Nanobody variants against a CHY-type domain-containing protein

The target was a CHY-type domain-containing protein from Actinomycetes, or possibly one domain of it: MADPLIGGVGCPHWSTSRDIVAIRFHCCGRTYPCLHCHDEAEGHRIVTWPRALFDTGDAVLCRACGHWMTVQAYLDSGSCCPGCAASFNPGCSRHAHLYFDVDGV

The starting design was a nanobody (VHH) of 119 residues: EVQLVESGGGLVQAGGSLRLSCAASGFTSDNYLGYWYRQAPGKQRVVVASITSNGRAYYSNSVKGRFTISRDNAKNTVYLQMNSLKPEDTAVYYCARIVYGRYENIRHWGQGTQVTVSS

Predicted structure:
């Protein structure tokens, strides 16, 4: 089956043309466009990516081209996919604490 | 009550291997996120590896390529295979689990097992 995330934008909760990022959630290993999509589909609370794993996990998907990024690569990306140069919604990076353990570093 | 018990630690020479085991007892669930942490003297406890309920494994840069985390749900056990050990790997190793609940996740810790790597 084709991955329904690739080639699409947004979700029921976020629908701008730059909402092309999906998160592989650390708690379950499953990929959703946002935390609300995760919470509607899963029966558990989110566990953020620990800082020790920021450089080694495939945590962020660019839906425009299918490029996977580590947490650190996403945070360093300047809201731009390193694989295809598509622009991400910069507001998603301001919500990074919901997915990644960026506090107390 | 859930108890986690680590085993397999010890003294090993650099370049050697050890396999740590983390067995759970009491009521358990396969729906958990498993971890191995380590803590060197005077340092903070840090994650070295994690494994999701669907079997995805992640590693810190310091152990990637040398350590392998795995789980055997039938035995309620999570393992850490440690190869190519270095003196820098000397630490107390702790397993942990975050067991998922409807309203809260519950974290359980083991008591720790010492790994000492001599040069």
């Amino acid at each position: 089956m084709a991955d329904p995330l690739i080639g699409g934008v947004g979700c029921p909760h976020w629908s701008t043309s730059r909402d092309i990022v999906a998160i592989r959630f650390h708690c379950c290993g499953r990929t959703y466009p946002c935390l609300h999509c995760h919470d509607e589909a899963e029966g558990h609370r989110i566990v953020t990516w620990p800082r020790a794993l920021f450089d080694t996990g495939d945590a962020v998907l660019c839906r425009a081209c299918g490029h996977w990024m580590t947490v650190q690569a996403y945070l360093d990306s300047g809201s731009c996919c390193p694989g295809c140069a598509a622009s991400f919604n910069p507001g998603c990076s301001r919500h990074a604490h919901l997915y990644f353990d960026v506090d107390g570093v | 009550e859930v108890q986690l018990v680590e085993s397999g630690g010890g003294l090993v020479q650099a370049g050697g291997s050890l396999r740590l085991s983390c067995a759970a007892s009491g009521f358990t669930s396969d729906n958990y996120l498993g971890y191995w942490y380590r803590q060197a003297p005077g340092k903070q406890r840090v994650v070295v590896a994690s494994i999701t309920s669907n079997g995805r494994a992640y590693y810190s840069n310091s152990v990637k390529g040398r350590f392998t985390i795995s789980r055997d749900n039938a035995k309620n056990t999570v393992y850490l295979q440690m190869n190519s050990l270095k003196p820098e790997d000397t630490a107390v190793y702790y397993c942990a689990r975050i067991v998922y609940g409807r309203y809260e996740n519950i974290r359980h810790w083991g008591q720790g097992t010492q790994v000492t790597v001599s040069s």

Residues are numbered sequentially along each chain, not by an antibody scheme. All structures were computed, and every outcome came from comparing predicted interfaces rather than from measurement.

The nanobody sat mostly on target loops. In CDR1, L33 rested on target H26 and V47. In CDR2, T52 and N54 met target C28, R56 lay against target G29 and the like-charged R24, Y58 covered target W49, L53 and G57, and the Y59 backbone hydrogen-bonded to target T56. In CDR3, I98 touched target V47, Y100 lay on target C27 and H44, and Y103 and N105 hydrogen-bonded to target R45. From the framework, the binder's own V47 met target P50 and L53, and K64 met target T56.

All mutations below are in the binder. Each mutant was compared with its parent, the best design up to that point.

1. L33W with G101L gave a large predicted loss. In the parent, L33 fitted against target H26 and V47, while G101 only grazed target G43 and H44. The mutant could not be placed with confidence. Both side chains grew, so crowding at either site was plausible.

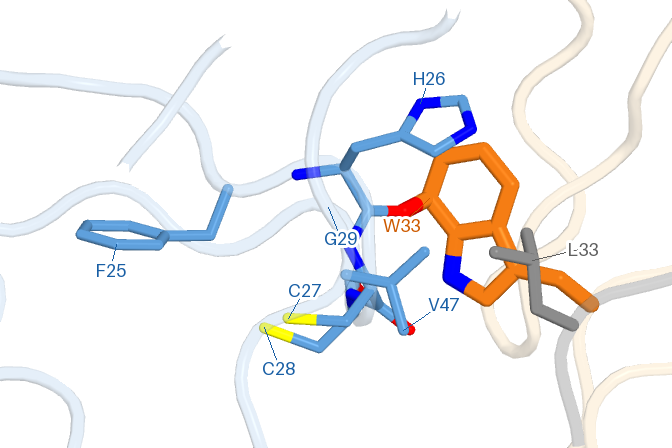
L33W near target H26, C27, C28 and V47, with the old side chain gray, the new one orange and target residues blue. Only one of the repeated predictions is pictured each time, with dashes for its possible hydrogen bonds; the text counts only contacts that most of the models share.

2. Y100H with G101E outperformed the parent in silico. Histidine, a smaller polar ring, did what tyrosine had done, hydrogen-bonding to the backbone of target C27 and lying against target C27 and H44. Binder E101 stayed at the fringe of target G43 and H44, so the contacts did not explain the gain. Both mutations were carried forward.

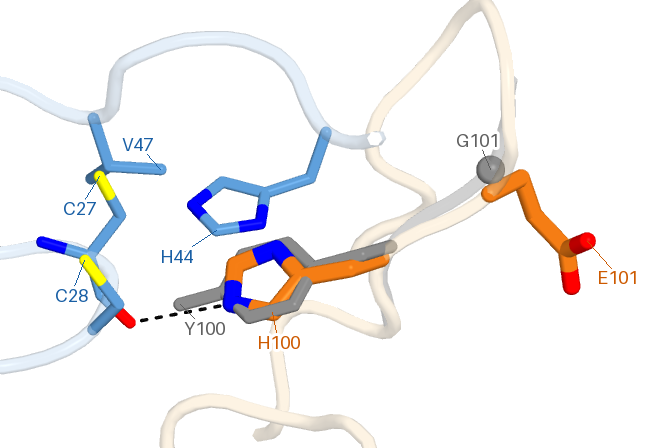
Y100H and G101E with target C27, C28, H44 and V47.

3. With L33Q and R56K, predicted affinity fell sharply. No reliable pose emerged. Glutamine put a polar amide where leucine had met target H26 and V47, while lysine retained the positive charge that had sat beside target R24. Lost hydrophobic contact was a reasonable suspect, but the two mutations could not be separated.

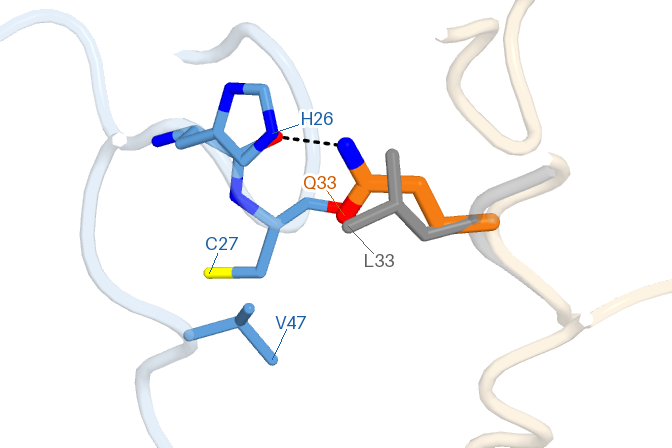
L33Q beside target H26, C27 and V47.

4. S50G with Y59V underperformed in silico. Glycine gave up serine's faint contact with target H26 and L53, while V59 kept the backbone hydrogen bond to target T56. Binder K64 left that threonine, although binder Y35 and Y58 reached target H26 and binder N61 bonded to the backbone of target D55. These mixed changes offered no clear cause.

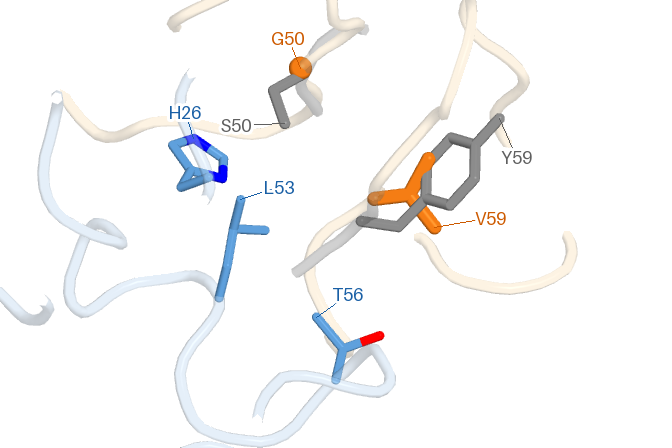
S50G and Y59V with target H26, L53 and T56.

5. Y58R and N105Y brought a large predicted loss. The parent's Y58 had lain on target W49 and G57, and its N105 had bonded to the backbone of target R45, but the mutant's position was uncertain. Another positive charge near target R24, or a bulky ring replacing the small amide, may have been responsible.

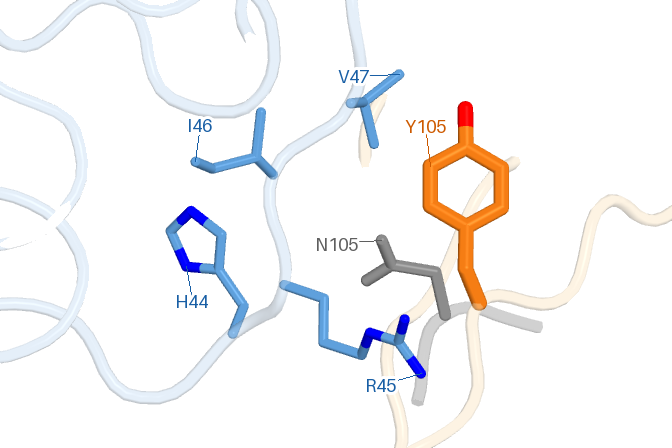
N105Y laid onto the parent's pose, with target H44, R45, I46 and V47.

6. E104R with R107F made predicted affinity fall steeply. Binder E104 had only brushed target R45, and R104 made no lasting contact, nor did either residue at binder position 107. Direct contacts therefore explained little, though reversing a negative charge near a target arginine could have caused repulsion.

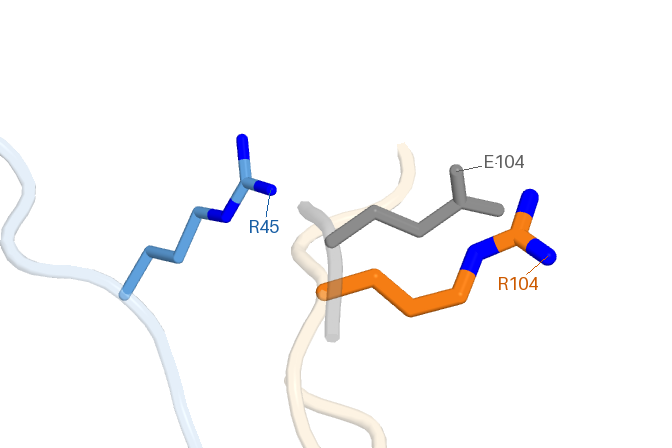
E104R and target R45.

7. E104A with N105D left predicted affinity about level, and the parent was retained. Alanine brushed target R45 as glutamate had. Binder D105 lost asparagine's hydrogen bond to the target R45 backbone and only skimmed target H44, R45 and V47. Neither that bond nor the charge at binder position 104 seemed essential in this pairing.

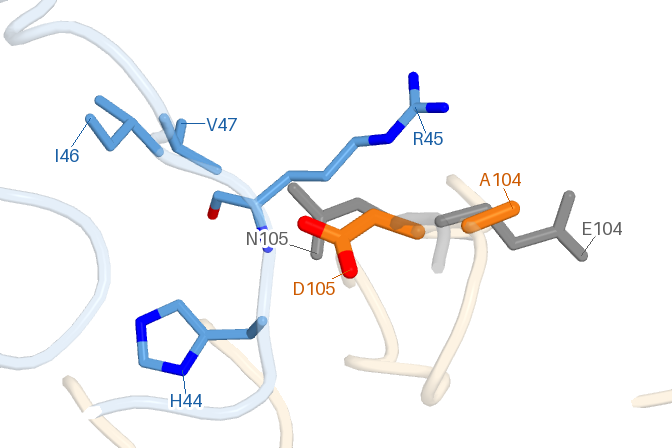
E104A and N105D with target H44, R45, I46 and V47.

8. T52P with I98W underperformed badly in silico. Binder T52 had rested on target C28 and binder I98 on target V47, but no trustworthy arrangement was found for the mutant. Proline restricts the backbone and lacks an amide hydrogen, so it may have distorted CDR2. This pair alone could not assign the blame.

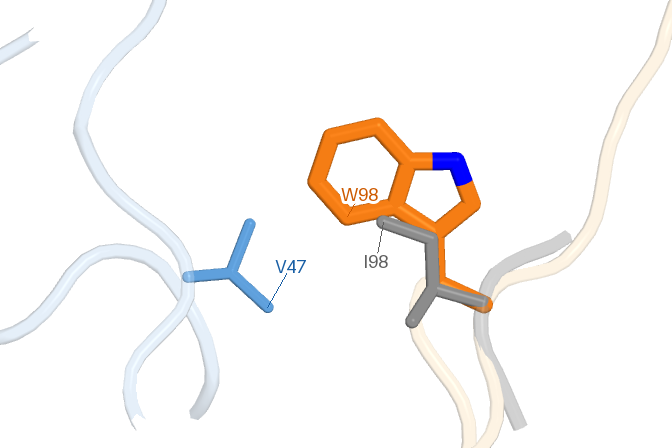
I98W laid onto the parent's pose, beside target V47.

9. Y59T and H100L produced a predicted gain. T59 preserved the backbone hydrogen bond to target T56. L100 lost histidine's bond to target C27 but still lay on target C27 and H44, suggesting that nonpolar contact sufficed there. Elsewhere, target D58 gained a salt bridge from binder R56 and a hydrogen bond from binder Y58, binder E101 paired backbone to backbone with target R45, and binder K64 left target T56. This mutant became the parent.

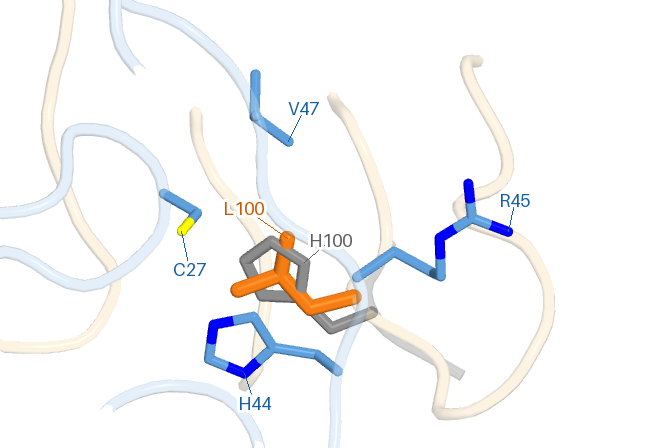
H100L with target C27, H44, R45 and V47.

10. R56I with E101G made no appreciable difference in silico and was not kept. Isoleucine still touched target G29 and removed the positive charge beside target R24, but it forfeited the salt bridge to target D58. G101 kept the backbone bond to target R45. Binder L33 left target H26, and binder N54 and Y58 lost their hydrogen bonds. Relief of repulsion may have balanced these losses.

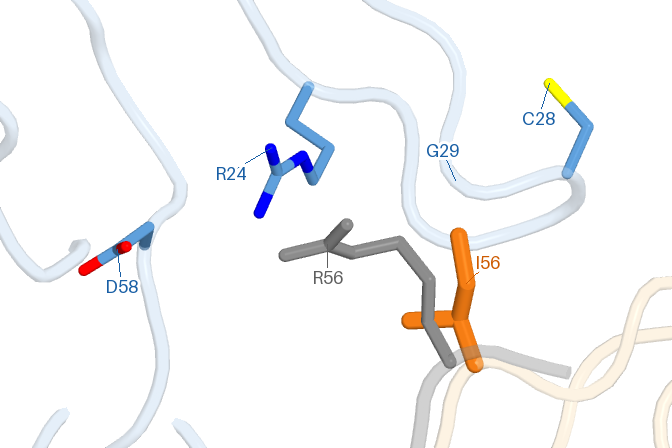
R56I with target R24, C28, G29 and D58.

11. For L33N with S50R, the predicted loss was large. The contacts of L33 with target H26 and V47, and the slight ones of S50 with target H26 and L53, gave way to an uncertain pose. Asparagine may have been too polar for leucine's place, or arginine too large for serine's.

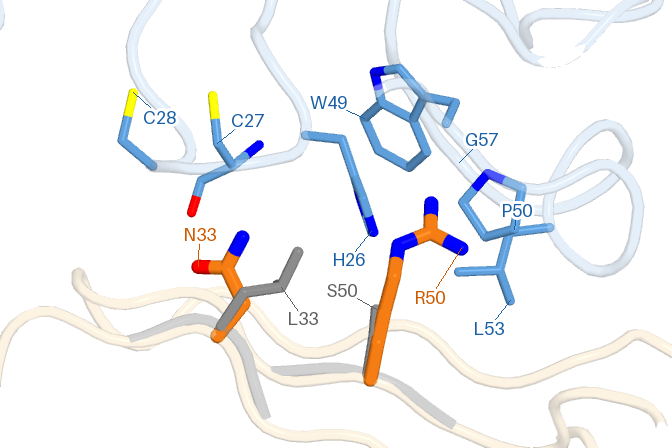
L33N and S50R laid onto the parent's pose, near target H26, W49, P50 and L53.

12. Y35W with N105D lowered predicted affinity greatly. In the parent, Y35 hydrogen-bonded to target H26 and N105 to the target R45 backbone. The mutant adopted a different pose, with W35 on target G8 and V9 and D105 bonded to the target R18 backbone. Since N105D had been tolerated in mutant 7, suspicion fell on tryptophan, which is bulkier than tyrosine and lacks its hydroxyl.

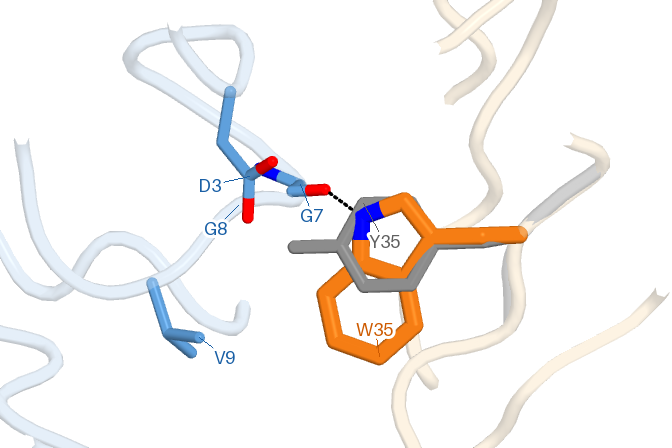
Y35W with the parent laid onto the new pose, near target D3, G7, G8 and V9.

13. L33Y with Y103W fell far short of the parent in silico. The complex could not be modelled confidently. Binder Y103 had bonded to target R45 through its backbone, which tryptophan could in principle also do. The loss of leucine against target H26 and V47, shared with three earlier large losses, seemed the likelier cause.

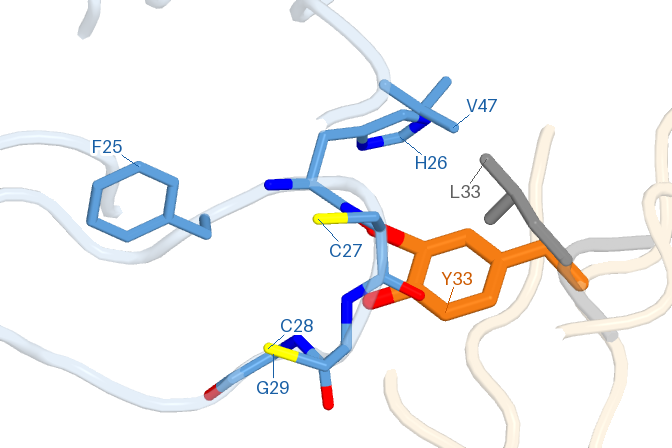
L33Y near target H26, C27, C28 and V47.

14. Y35L and Y103G led to a heavy predicted loss. The binder's placement became doubtful. Leucine could not supply the tyrosine hydroxyl that suited target H26, and glycine may have loosened the stretch of CDR3 whose backbone had bonded to target R45. Either change could have contributed.

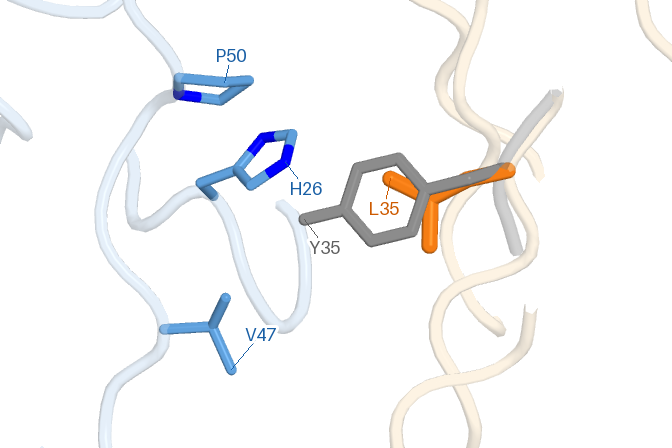
Y35L laid onto the parent's pose, with target H26, V47 and P50.

15. Y58D with I98T roughly matched the parent in silico and was not carried forward. Binder D58 still touched target W49 but lost tyrosine's contacts with target L53, G57 and D58, while T98 scarcely reached target V47. Binder R102 lost a backbone bond to target G43. New packing and a hydrogen bond between binder N61 and target D55 may have compensated.

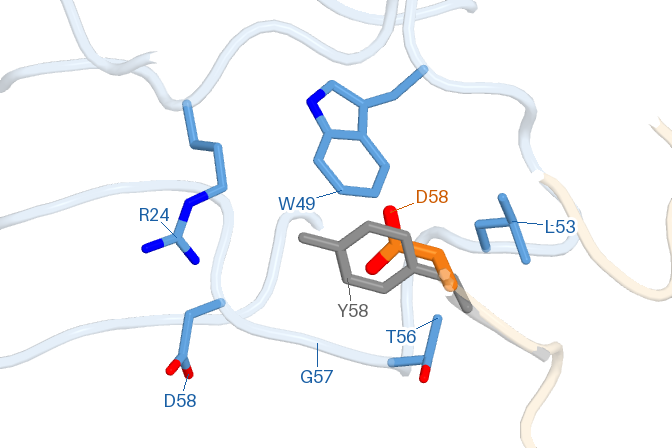
Y58D among target R24, W49, L53, G57 and D58.

16. With T52Y and N54T, predicted affinity fell. Where T52 had touched target C28 and G29, tyrosine spread across target H26 through G29 and bonded to the backbone of that histidine. However, T54 lost asparagine's bond to target C28, and binder R56 left target G29. A broader footprint, including binder N61 on target D55, did not bring a better prediction.

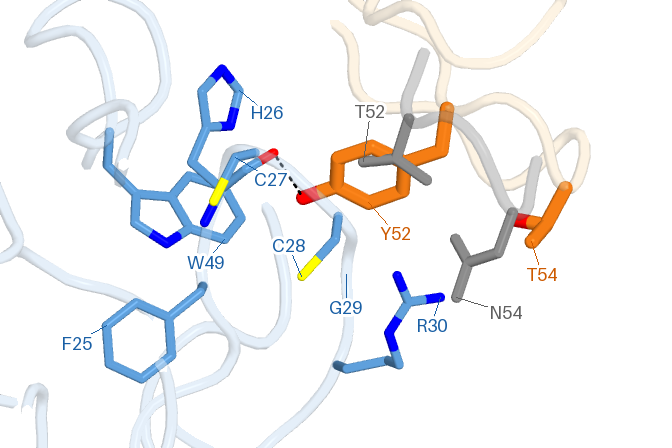
T52Y and N54T with target F25 through R30 and W49.

17. With R56I and Y58D, predicted affinity rose. I56 kept contact with target G29 while removing the like charge beside target R24, and binder D58 formed a salt bridge to that arginine while staying on target W49. Binder N61 engaged target D55. The bonds to target D58 were lost, as were binder L33's contact with target H26 and binder N54's bond to target C28. Each mutation had appeared in a neutral pair (mutants 10 and 15), suggesting that they cooperated, with removal of the binder's arginine freeing the aspartate to pair with the target's. Both were carried forward.

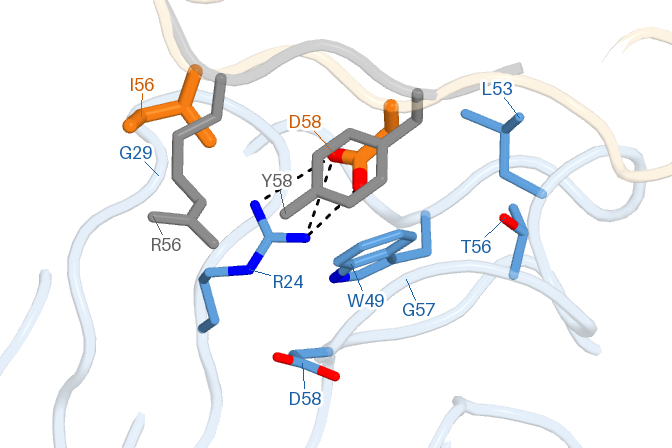
R56I and Y58D among target R24, G29, W49, L53 and D58.

18. I98W with N105Q left predicted affinity essentially unchanged, so the parent stood. Tryptophan lay on target V47 as isoleucine had. Glutamine stayed against target R45 but moved its hydrogen bond to the target I46 backbone, and binder L33 regained target H26. The tolerance of W98 here pointed toward T52P as the problem in mutant 8, although the parents differed.

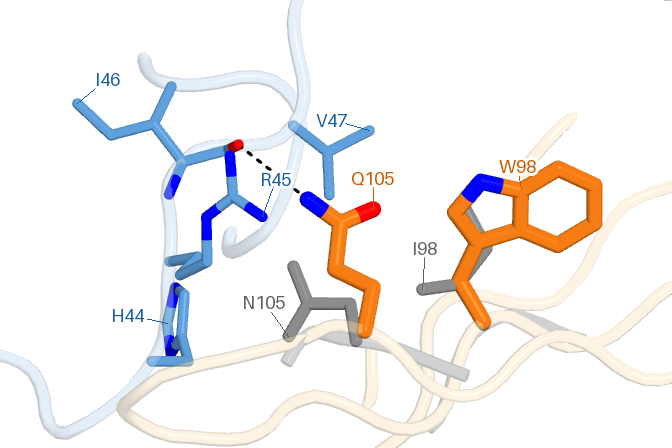
I98W and N105Q with target H44, R45, I46 and V47.

The best design overall was mutant 17, which differed from the start by R56I, Y58D, Y59T, Y100L and G101E. It far outperformed the start in silico, and its interface was predicted with moderate confidence.

Its sequence was: EVQLVESGGGLVQAGGSLRLSCAASGFTSDNYLGYWYRQAPGKQRVVVASITSNGIADTSNSVKGRFTISRDNAKNTVYLQMNSLKPEDTAVYYCARIVLERYENIRHWGQGTQVTVSS

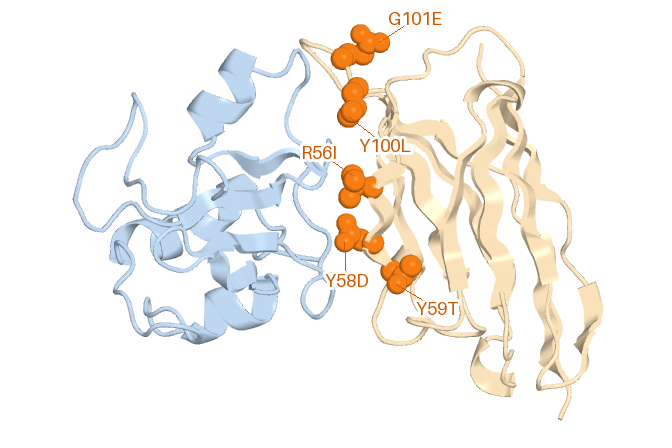
The final complex, with the target pale blue, the binder pale orange and the side chains that differ from the start as orange spheres.

Against this target, the predictions favored hydrophobic contact from binder L33 and I98 on target V47, binder L100 on target C27 and H44, and binder V47 on target P50 and L53. They favored a tyrosine at binder position 35 to hydrogen-bond with target H26. Near target R24, they preferred a nonpolar residue at binder position 56 together with an acidic one at 58. Binder T52 on target C28, binder N61 on target D55 and binder N105 on target R45 added to the interface, as did backbone hydrogen bonds from binder T59 to target T56 and from binder E101 to target R45. Binder positions 98 and 105 accepted several side chains.

The predictions disfavored replacing binder L33 or Y35, changing the small S50 or T52, and introducing arginine at binder position 58 or 104. Because every mutant carried two mutations, these cautions are inferences from pairs, with the most consistent support for keeping leucine at position 33.